Side-chain chemistry at an antibody interface with an FHA domain

A surface that mixes charged and nonpolar groups poses a chemical problem: a binder must cover the nonpolar ones without stranding charges away from water. The target here, an FHA domain containing protein from Lentisphaera, offers such a surface on its strands and adjoining loops. All structures and binding effects described below come from computation, not measurement.

Target sequence: MKGIKKHRVAFLDIKRLDEQVQTYKLKEGDTIIGRTKDNSIQLAFPNISRHHSKISFSNETYSIEDLESTNGTYVNGISIAKCVLHPNDVIEIGDTHLFYYEREELIS

Starting antibody Fv: VH: QVQLVESGGGVVQPGRSLRLSCAASGFTFSNFAMHWVRQTPDRGLEWVAIILDYRSKQFYADSVKGRFTISRDNYKNTLYLQMNSLRAEDTAVYFCARVLGGEGTPHFMAYWGQGTLVTVSS VL: DIQMTQSPSTLSASVGDRVTITCRASQSIRSRLAWYQQKPGKAPKLLIYKASTLQTGVPSRFSGSGSGTEFTLTISGLQPDDFVTYYCLQGGLRSTFGQGTKVEIK

Structure prediction before any mutation:
């Protein structure tokens, strides 16, 4: 008999003041965040660099890296170069908050 | 007009607990992050904790982490600070504060209550 | 956490003087800086946010400048009510106050 398998799927809830939350499901490839349309997540605001931050997946964990942005990438209020993301971490890019969380999904 | 009123301060022995409340009015409470800040004559202002408006995410100063819990009741428009394992150095006036809000204002405290005095003494 | 160092701790001046208070961050905070005034027995009052933006209702004799790690509050033409204490704040999710500067009458 096949056992029931689960895997963790990660999400970002993207929040700006006076805007509705948008949810983005993270993929196992790189997720580039920045001002221009060629990013995986476009944050089209002047205080965000063209390619600002990158979320990558390795060893079953997600990490975020600052791509030498003008205004920096913050995790839980701290400016970072690169760090591992943990459930309930708060990412700041410009005036945008990105709330990192995980869910378990069933696969067969 | 934004109003914040702290209550629950008093004299308490070391190792005991105390719960502070901050009643909010004049704004939509659930839309704003809220802070606790404390002050003593010799150490000045010290940030204590923040609770965000989304997912109620919380951050604490290292001096209180593990002992204090910030929480909010958006139905009652009330902010709380649960203070456990109190120490003499926790003696201070405690203020609640609301963030300014608006673009480019990453959690600046703009509206403050009057403060409530907590004295931790034998 | 980010450390904020204010200087001077105490400043002596006369009515009408121009004074400068400095705040230094242990790492870049970009423009995430606010200045507060506090009168004895009162809650702090926000004067300046985003390093240089004057809060509504604050007199124009108050001004702020700087970015990165060095920030300045300037009071042009001190008034009697200005002889009180001032604090800087780095305004992140984990905020940090400077130690304060008391402005005293000479």
């Amino acid at each position: 008999m096949k056992g029931i398998k689960k895997h963790r799927v990660a999400f970002l809830d993207i929040k700006r003041l006076d805007e509705q939350v948008q949810t983005y499901k993270l993929k196992e490839g790189d997720t580039i965040i920045g001002r221009t349309k060629d990013n995986s997540i476009q944050l089209a605001f002047p205080n965000i660099s063209r390619h600002h931050s990158k979320i990558s997946f390795s060893n079953e964990t997600y990490s975020i890296e600052d791509l030498e942005s003008t205004n920096g990438t913050y995790v839980n209020g701290i400016s970072i170069a690169k760090c591992v993301l943990h459930p309930n971490d708060v990412i700041e890019i410009g005036d945008t908050h990105l709330f990192y969380y995980e869910r378990e999904e069933l696969i067969s | 007009q934004v109003q914040l009123v702290e209550s629950g301060g008093g004299v308490v022995q070391p190792g005991r607990s105390l719960r502070l409340s901050c009643a909010a009015s004049g704004f939509t409470f659930s839309n704003f992050a809220m802070h606790w800040v404390r002050q003593t004559p010799d150490r000045g202002l010290e940030w204590v904790a923040i609770i965000l408006d989304y997912r109620s995410k919380q951050f604490y100063a290292d001096s209180v982490k593990g002992r204090f819990t910030i929480s909010r009741d958006n139905y009652k428009n009330t902010l709380y600070l649960q203070m456990n394992s109190l120490r003499a150095e926790d003696t201070a006036v405690y203020f609640c504060a609301r963030v300014l809000g608006g673009e480019g204002t990453p959690h600046f405290m703009a509206y403050w209550g009057q403060g409530t005095l907590v004295t931790v003494s034998s | 956490d980010i450390q904020m160092t204010q200087s001077p701790s105490t400043l002596s001046a006369s009515v009408g003087d121009r004074v400068t208070i400095t705040c230094r961050a242990s790492q870049s905070i970009r423009s995430r800086l606010a200045w507060y005034q506090q009168k004895p027995g009162k809650a702090p009052k926000l004067l300046i946010y985003k390093a240089s933006t004057l809060q509504t209702g604050v007199p124009s004799r108050f001004s702020g400048s700087g970015s990165g790690t060095e920030f300045t509050l300037t009071i042009s033409g001190l008034q009697p009510d200005d002889f009180v204490t001032y604090y800087c704040l780095q305004g992140g999710l984990r905020s940090t106050f400077g130690q304060g500067t008391k402005v005293e009458i000479k």

Numbering is sequential along each chain. Antibody residues carry VH or VL, and unprefixed residues belong to the target. Each variant is compared with the parent sequence, the best design so far, and replaces it only if predicted to bind better.

The first mutation, VH E103->N, removes a CDR-H3 carboxylate that lies near the similarly charged D95. The variant is predicted to bind better and becomes the parent sequence. The asparagine hydrogen-bonds to R16, and a neutral amide probably relieves repulsion in this loop arrangement.

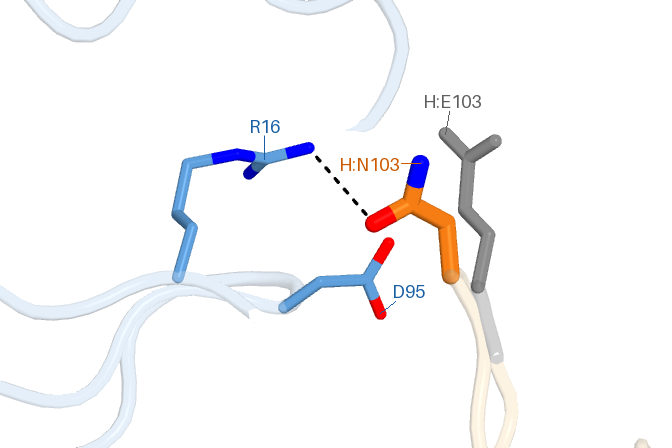
VH E103->N near R16 and D95, with the old side chain gray, the new one orange and target residues blue. Each close-up shows one of several predicted models, with close polar atoms joined by dashes; some don't hold up in repeat predictions, and the text doesn't count them.

The next variant combines VH G101->I, VH G102->N, VL L93->N and VL R94->L. The glycines graze L17, the arginine grazes N76 and G77, and the leucine rests against N76, G77, V90 and E92. It is predicted to bind far worse. VL N93 hydrogen-bonds to E92 and H97 but gives up the leucine's broad coverage, while the other new residues touch little. Lost nonpolar contact or reduced CDR-H3 flexibility could be responsible.

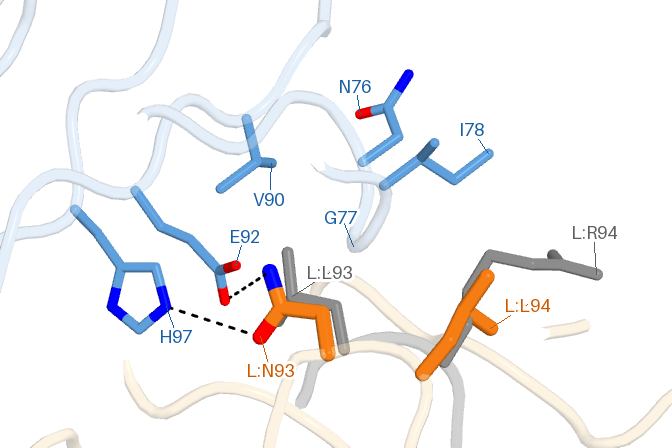
VL L93->N and VL R94->L with N76, G77, V90, E92 and H97.

In CDR-H2, VH L52->N and VH K57->S replace a leucine lying against V90 and F99 and a lysine that touches V90 and hydrogen-bonds to the N88 backbone. Predicted binding is much worse. Both new residues only skim the surface, suggesting that short polar groups cover this hydrophobic patch poorly.

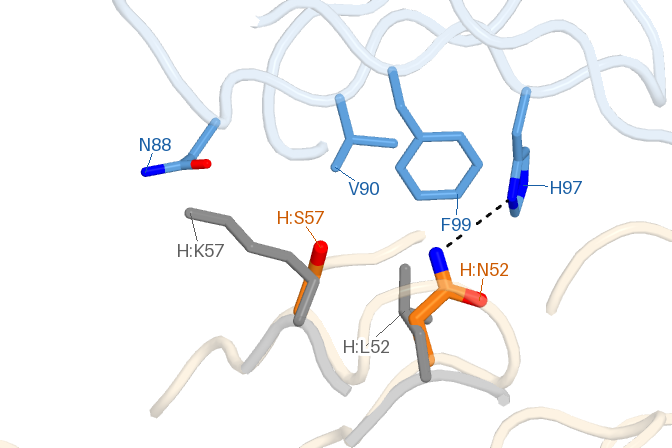
VH L52->N and VH K57->S with N88, V90, H97 and F99.

VH P106->I and VL I29->N alter a CDR-H3 proline with no stable target contact and a CDR-L1 isoleucine that brushes Y74. This pair is predicted to bind better, and both mutations enter the parent sequence. VH I106 lies against L17, D95 and H97, and the VL N29 backbone hydrogen-bonds to Y74, although VH H107 loses its bond to H97. Either new interaction may contribute.

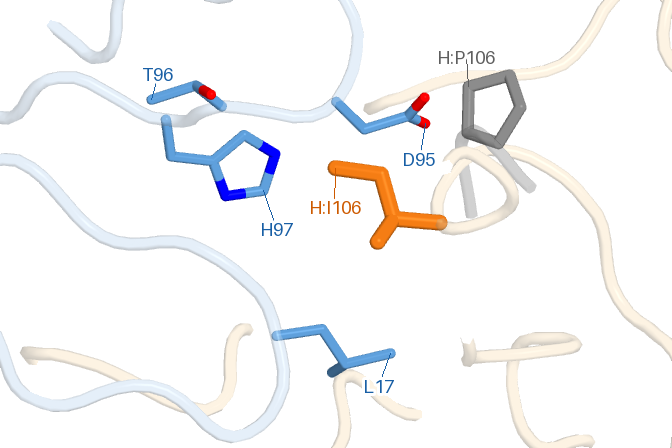
VH P106->I with L17, D95 and H97.

VL R32->E reverses the charge of a CDR-L1 residue that leans on Y74 and forms a salt bridge with E92. The variant is predicted to bind worse. The glutamate makes neither contact and sits near D95. A new salt bridge from VL K50 to D95 apparently cannot offset placing an acid against an acidic surface.

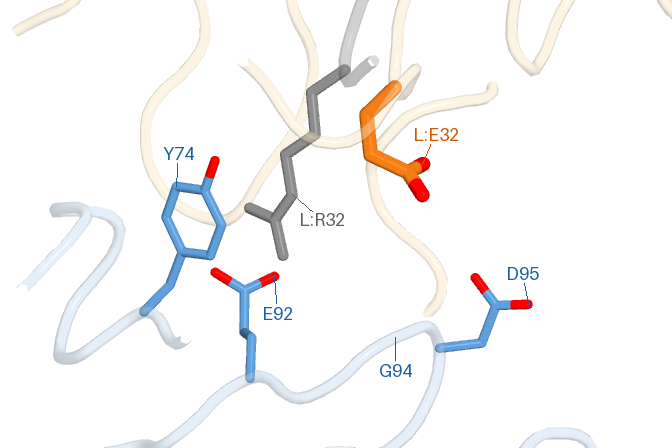
VL R32->E with Y74, E92 and D95.

VH Y54->F removes the hydroxyl from a CDR-H2 tyrosine that hydrogen-bonds to D13 and contacts D13, V21 and F99. The prediction is for worse binding. The ring now also reaches K15 and H97, but the hydrogen bond is gone and VH L52 leaves H97 and F99. With these neighbors, the losses seem to outweigh the wider ring contact.

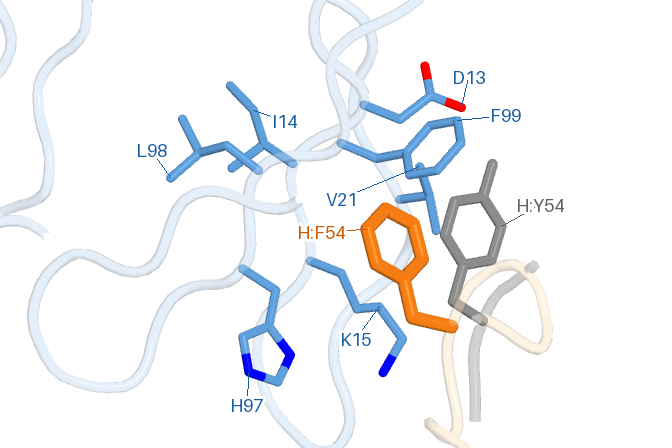
VH Y54->F with D13, K15, V21, H97 and F99.

Next door, VH R55->P replaces an arginine that pairs with the D13 carboxylate and lies along F99 and Y101. This variant is predicted to bind worse than the parent sequence. Proline retains only F99, from which VH L52 and VH Y54 both withdraw. The cost here may combine the lost salt bridge with a shifted loop.

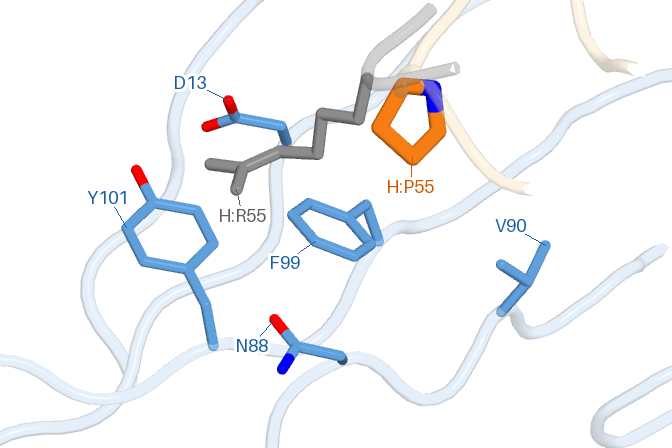
VH R55->P with D13, F99 and Y101.

VH K57->T is paired with VL R30->N. The lysine contacts V90 and the N88 backbone, while the arginine forms a salt bridge with D66, hydrogen-bonds to the S69 backbone and covers N71 and G72. Together they are predicted to bind worse. Threonine keeps V90 alone and asparagine holds no lasting contact, so both probably lack the necessary reach.

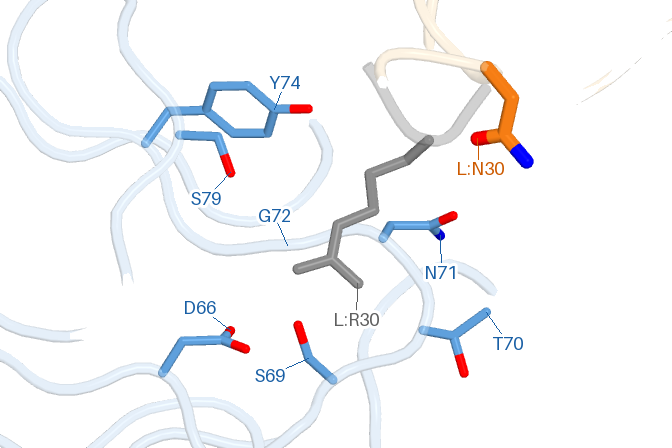
VL R30->N with D66, S69, N71 and G72.

VH A33->K, at a CDR-H1 position without persistent target contact, accompanies VH R55->P, which again removes the arginine beside D13, F99 and Y101. Predicted binding is about the same, and the parent sequence stays. The lysine reaches H97, while proline touches F99. Because the proline alone is unfavorable, the lysine appears to compensate, perhaps through that added contact.

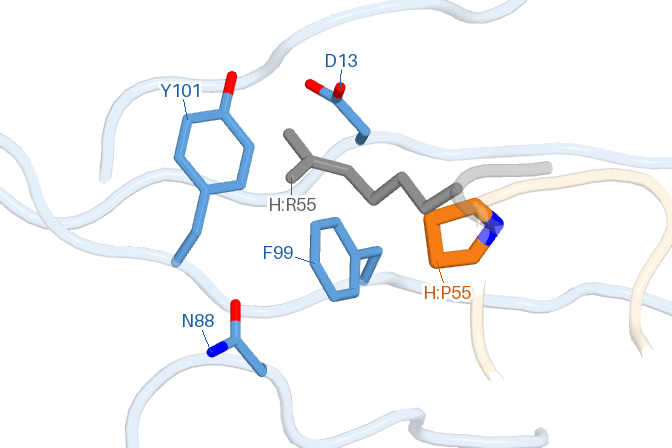
VH R55->P with D13, F99 and Y101.

VH L52->I and VL L93->G change two leucines, the former against V90, H97 and F99 and the latter against N76, G77, V90 and E92. The result is predicted to bind worse. Isoleucine makes no sustained contact and glycine scarcely meets N76 and G77. Isoleucine is as hydrophobic as leucine, so its disengagement suggests that shape matters too.

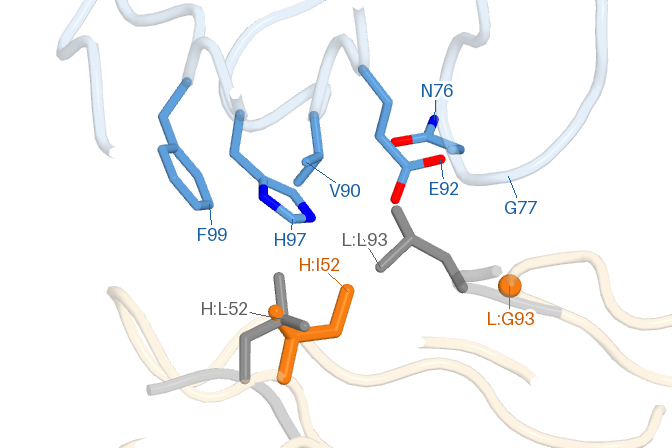
VL L93->G and VH L52->I with N76, G77, V90, E92, H97 and F99.

Another variant carries VH F32->G, VH L52->P, VH N103->D and VL R30->N. The original residues contact, respectively, L17, the V90/H97/F99 patch, R16, and D66 with the loop following it. Binding is predicted to be far worse. Glycine and proline make little or no contact, and aspartate trades R16 for a glancing approach to D95. VL N30 meets N71 and hydrogen-bonds to Y74 but misses D66. The losses probably accumulate, despite a new salt bridge from VH K57 to D89.

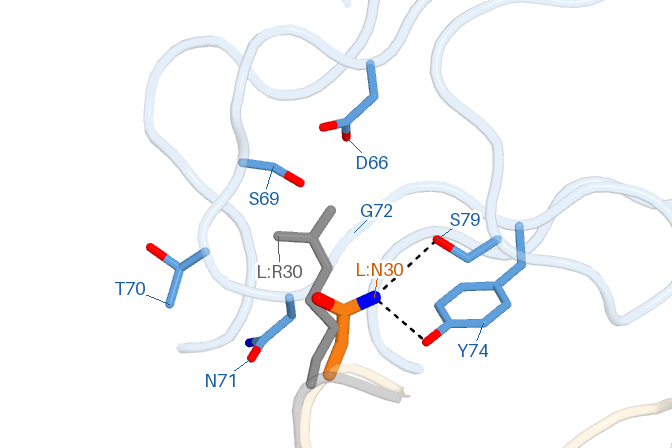
VL R30->N with D66, S69, N71 and Y74.

VH Y54->L, VH G102->S, VH G104->S and VH I106->L replace the tyrosine bonded to D13, glycines that brush L17 and D95 respectively, and the isoleucine against L17, D95 and H97. This combination is predicted to bind worse. VH L54 touches K15, H97 and F99 but leaves D13 and V21, VH S102 adds nothing, and VH L106 only grazes D95. New hydrogen bonds to H97, from the VH S104 backbone and VH H107, seem insufficient to repay the lost contact.

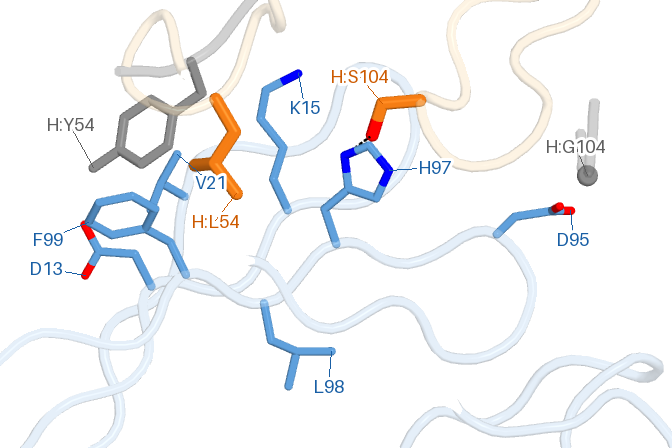
VH Y54->L and VH G104->S with D13, K15, V21, D95, H97 and F99.

VH N31->L and VH R55->W exchange an asparagine hydrogen-bonded to D18 and the arginine paired with D13. Worse binding is predicted. Leucine merely rests against D18. Tryptophan hydrogen-bonds to D13 and contacts K15 and F99, but VH Y54 loses its own bond to D13 and VH L52 leaves H97 and F99. The bulky ring may disturb its neighbors, though the D18 bond could also matter.

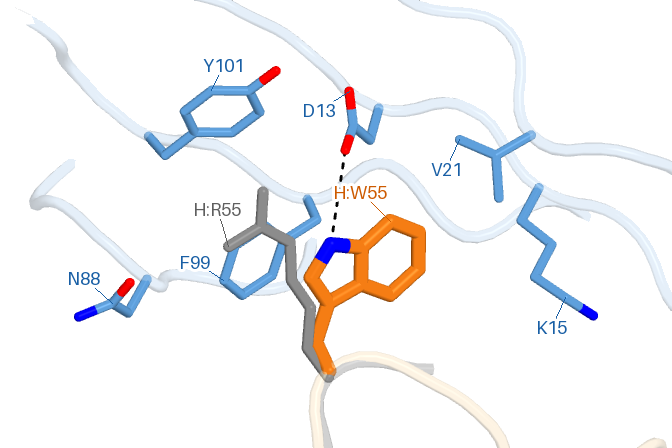
VH R55->W with D13, K15, F99 and Y101.

VH L52->Q, VH T105->Y, VL R30->S and VL L93->Y affect both leucines beside V90, a threonine whose backbone bonds to D95, and the arginine paired with D66. The variant is predicted to bind much worse. VL Y93 keeps the leucine's contacts and adds a hydrogen bond to H97, and VH N103 gains several bonds. However, VH Q52 retains only F99, VH Y105 trades D95 for L17, and VL S30 reaches just the N71 backbone. These losses plausibly dominate.

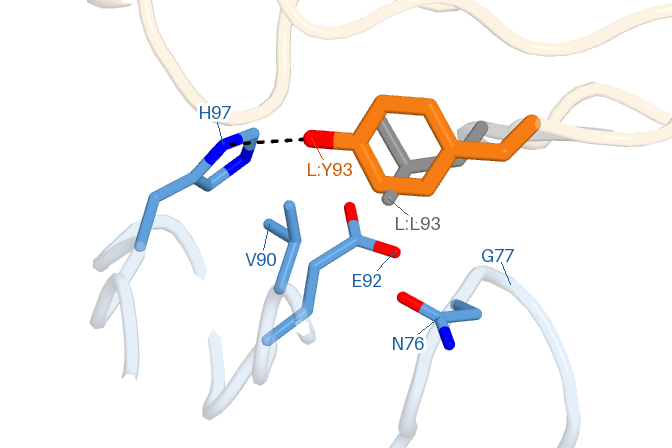
VL L93->Y with N76, G77, V90, E92 and H97.

VH A33->K, VH Y54->F, VH R55->P and VH N103->E together replace the noncontacting alanine, the tyrosine and arginine that engage D13, and the asparagine bonded to R16. This variant is predicted to bind better and becomes the parent sequence. VH K33 hydrogen-bonds to H97, VH F54 spans D13, K15, V21, H97 and F99, and VH P55 covers V90 and F99. VL N29 adds bonds to the G77 and S79 backbones. The restored VH E103 now forms a salt bridge with R16, so its earlier drawback appears to depend on loop placement. Since the phenylalanine and proline are each unfavorable alone, the gain likely reflects the combination.

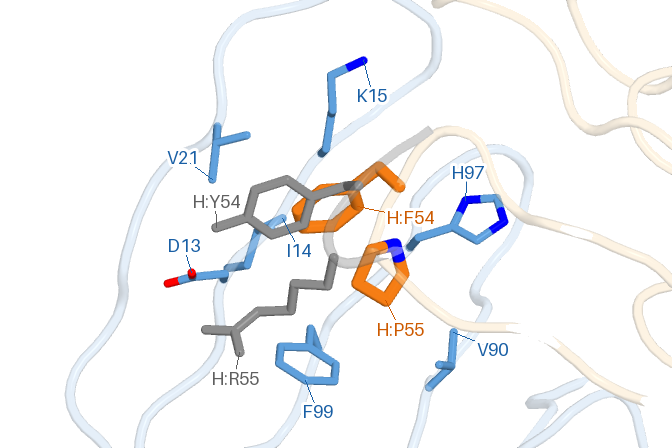
VH Y54->F and VH R55->P with D13, K15, V21, V90, H97 and F99.

VL R32->Y puts an aromatic ring in place of the arginine that contacts Y74 and pairs with E92. Predicted binding is far worse. The tyrosine lies against G94 instead, and VL N29 no longer rests on Y74. A neutral ring cannot reproduce the salt bridge, which likely helps position the antibody.

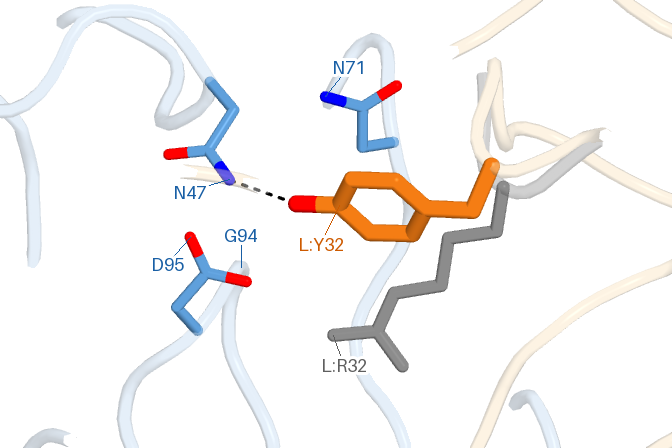
VL R32->Y with N47, N71, G94 and D95, the old binder superimposed on the new pose.

VL R32->G removes the same side chain from Y74 and E92 altogether. It too is predicted to bind far worse. Glycine has no stable target contact, and VL N29 loses its bonds to G77 and S79, suggesting that the arginine also steadies CDR-L1.

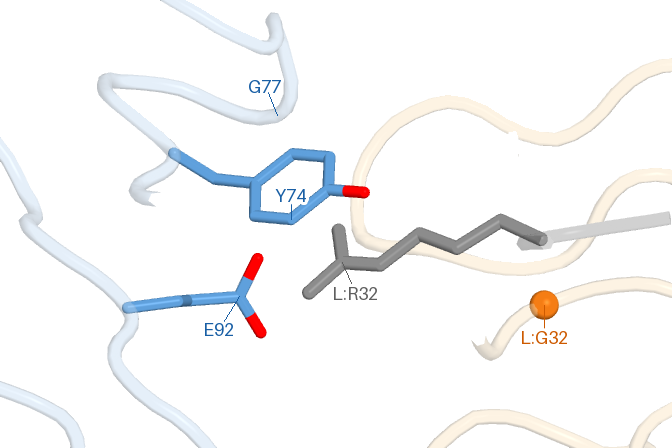
VL R32->G with Y74, G77 and E92.

VH D53->E, VH E103->Q, VH T105->R and VL R32->T change residues that respectively graze K15, pair with R16, graze D95, and engage Y74 and E92. The variant is predicted to bind far worse. VH E53 and VL T32 hold no steady contact, and VH Q103 only brushes L17. VH R105 takes over Y74 and the E92 salt bridge, but supplying that charge from CDR-H3 apparently does not make up for the combined losses.

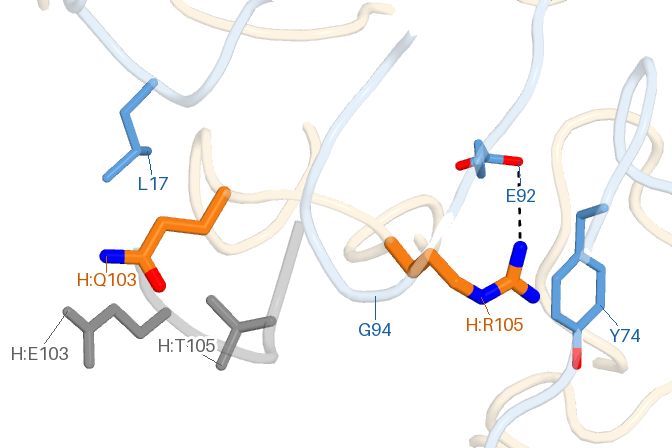
VH E103->Q and VH T105->R with L17, Y74, E92 and G94, the old binder superimposed on the new pose.

The best design overall differs from the start by VH A33->K, VH Y54->F, VH R55->P, VH P106->I and VL I29->N. It is predicted to bind far better than the starting antibody, with a confidently modelled interface.

Final sequence: VH: QVQLVESGGGVVQPGRSLRLSCAASGFTFSNFKMHWVRQTPDRGLEWVAIILDFPSKQFYADSVKGRFTISRDNYKNTLYLQMNSLRAEDTAVYFCARVLGGEGTIHFMAYWGQGTLVTVSS VL: DIQMTQSPSTLSASVGDRVTITCRASQSNRSRLAWYQQKPGKAPKLLIYKASTLQTGVPSRFSGSGSGTEFTLTISGLQPDDFVTYYCLQGGLRSTFGQGTKVEIK

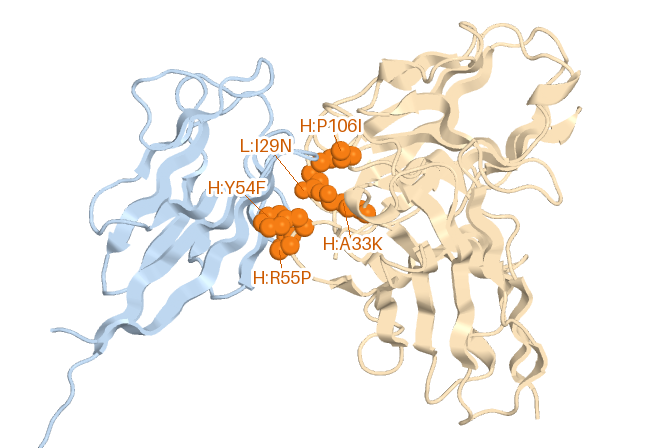
The final complex, with the target pale blue, the binder pale orange and side chains that differ from the start as orange spheres.

The predictions favor long, positive side chains facing the target's acidic groups. The evidence is clearest for arginine at VL 32, against Y74 and E92, where acidic, aromatic and glycine replacements each fare worse alone. Arginine at VL 30, reaching D66, and lysine at VH 57, reaching the N88 backbone, are also favored, although they are only tested alongside other mutations.

Around V90 and F99, the predictions favor close nonpolar coverage, with leucine at VH 52 and VL 93 and an aromatic ring at VH 54. Phenylalanine at VH 54 and proline at VH 55 are favored as a set with lysine at VH 33, facing H97, and glutamate at VH 103, facing R16. Isoleucine at VH 106 and asparagine at VL 29 are favored as a pair. The changes to avoid are shortening the VL arginines, placing an acid near D95 without a positive partner, and trading broad contact for scattered hydrogen bonds.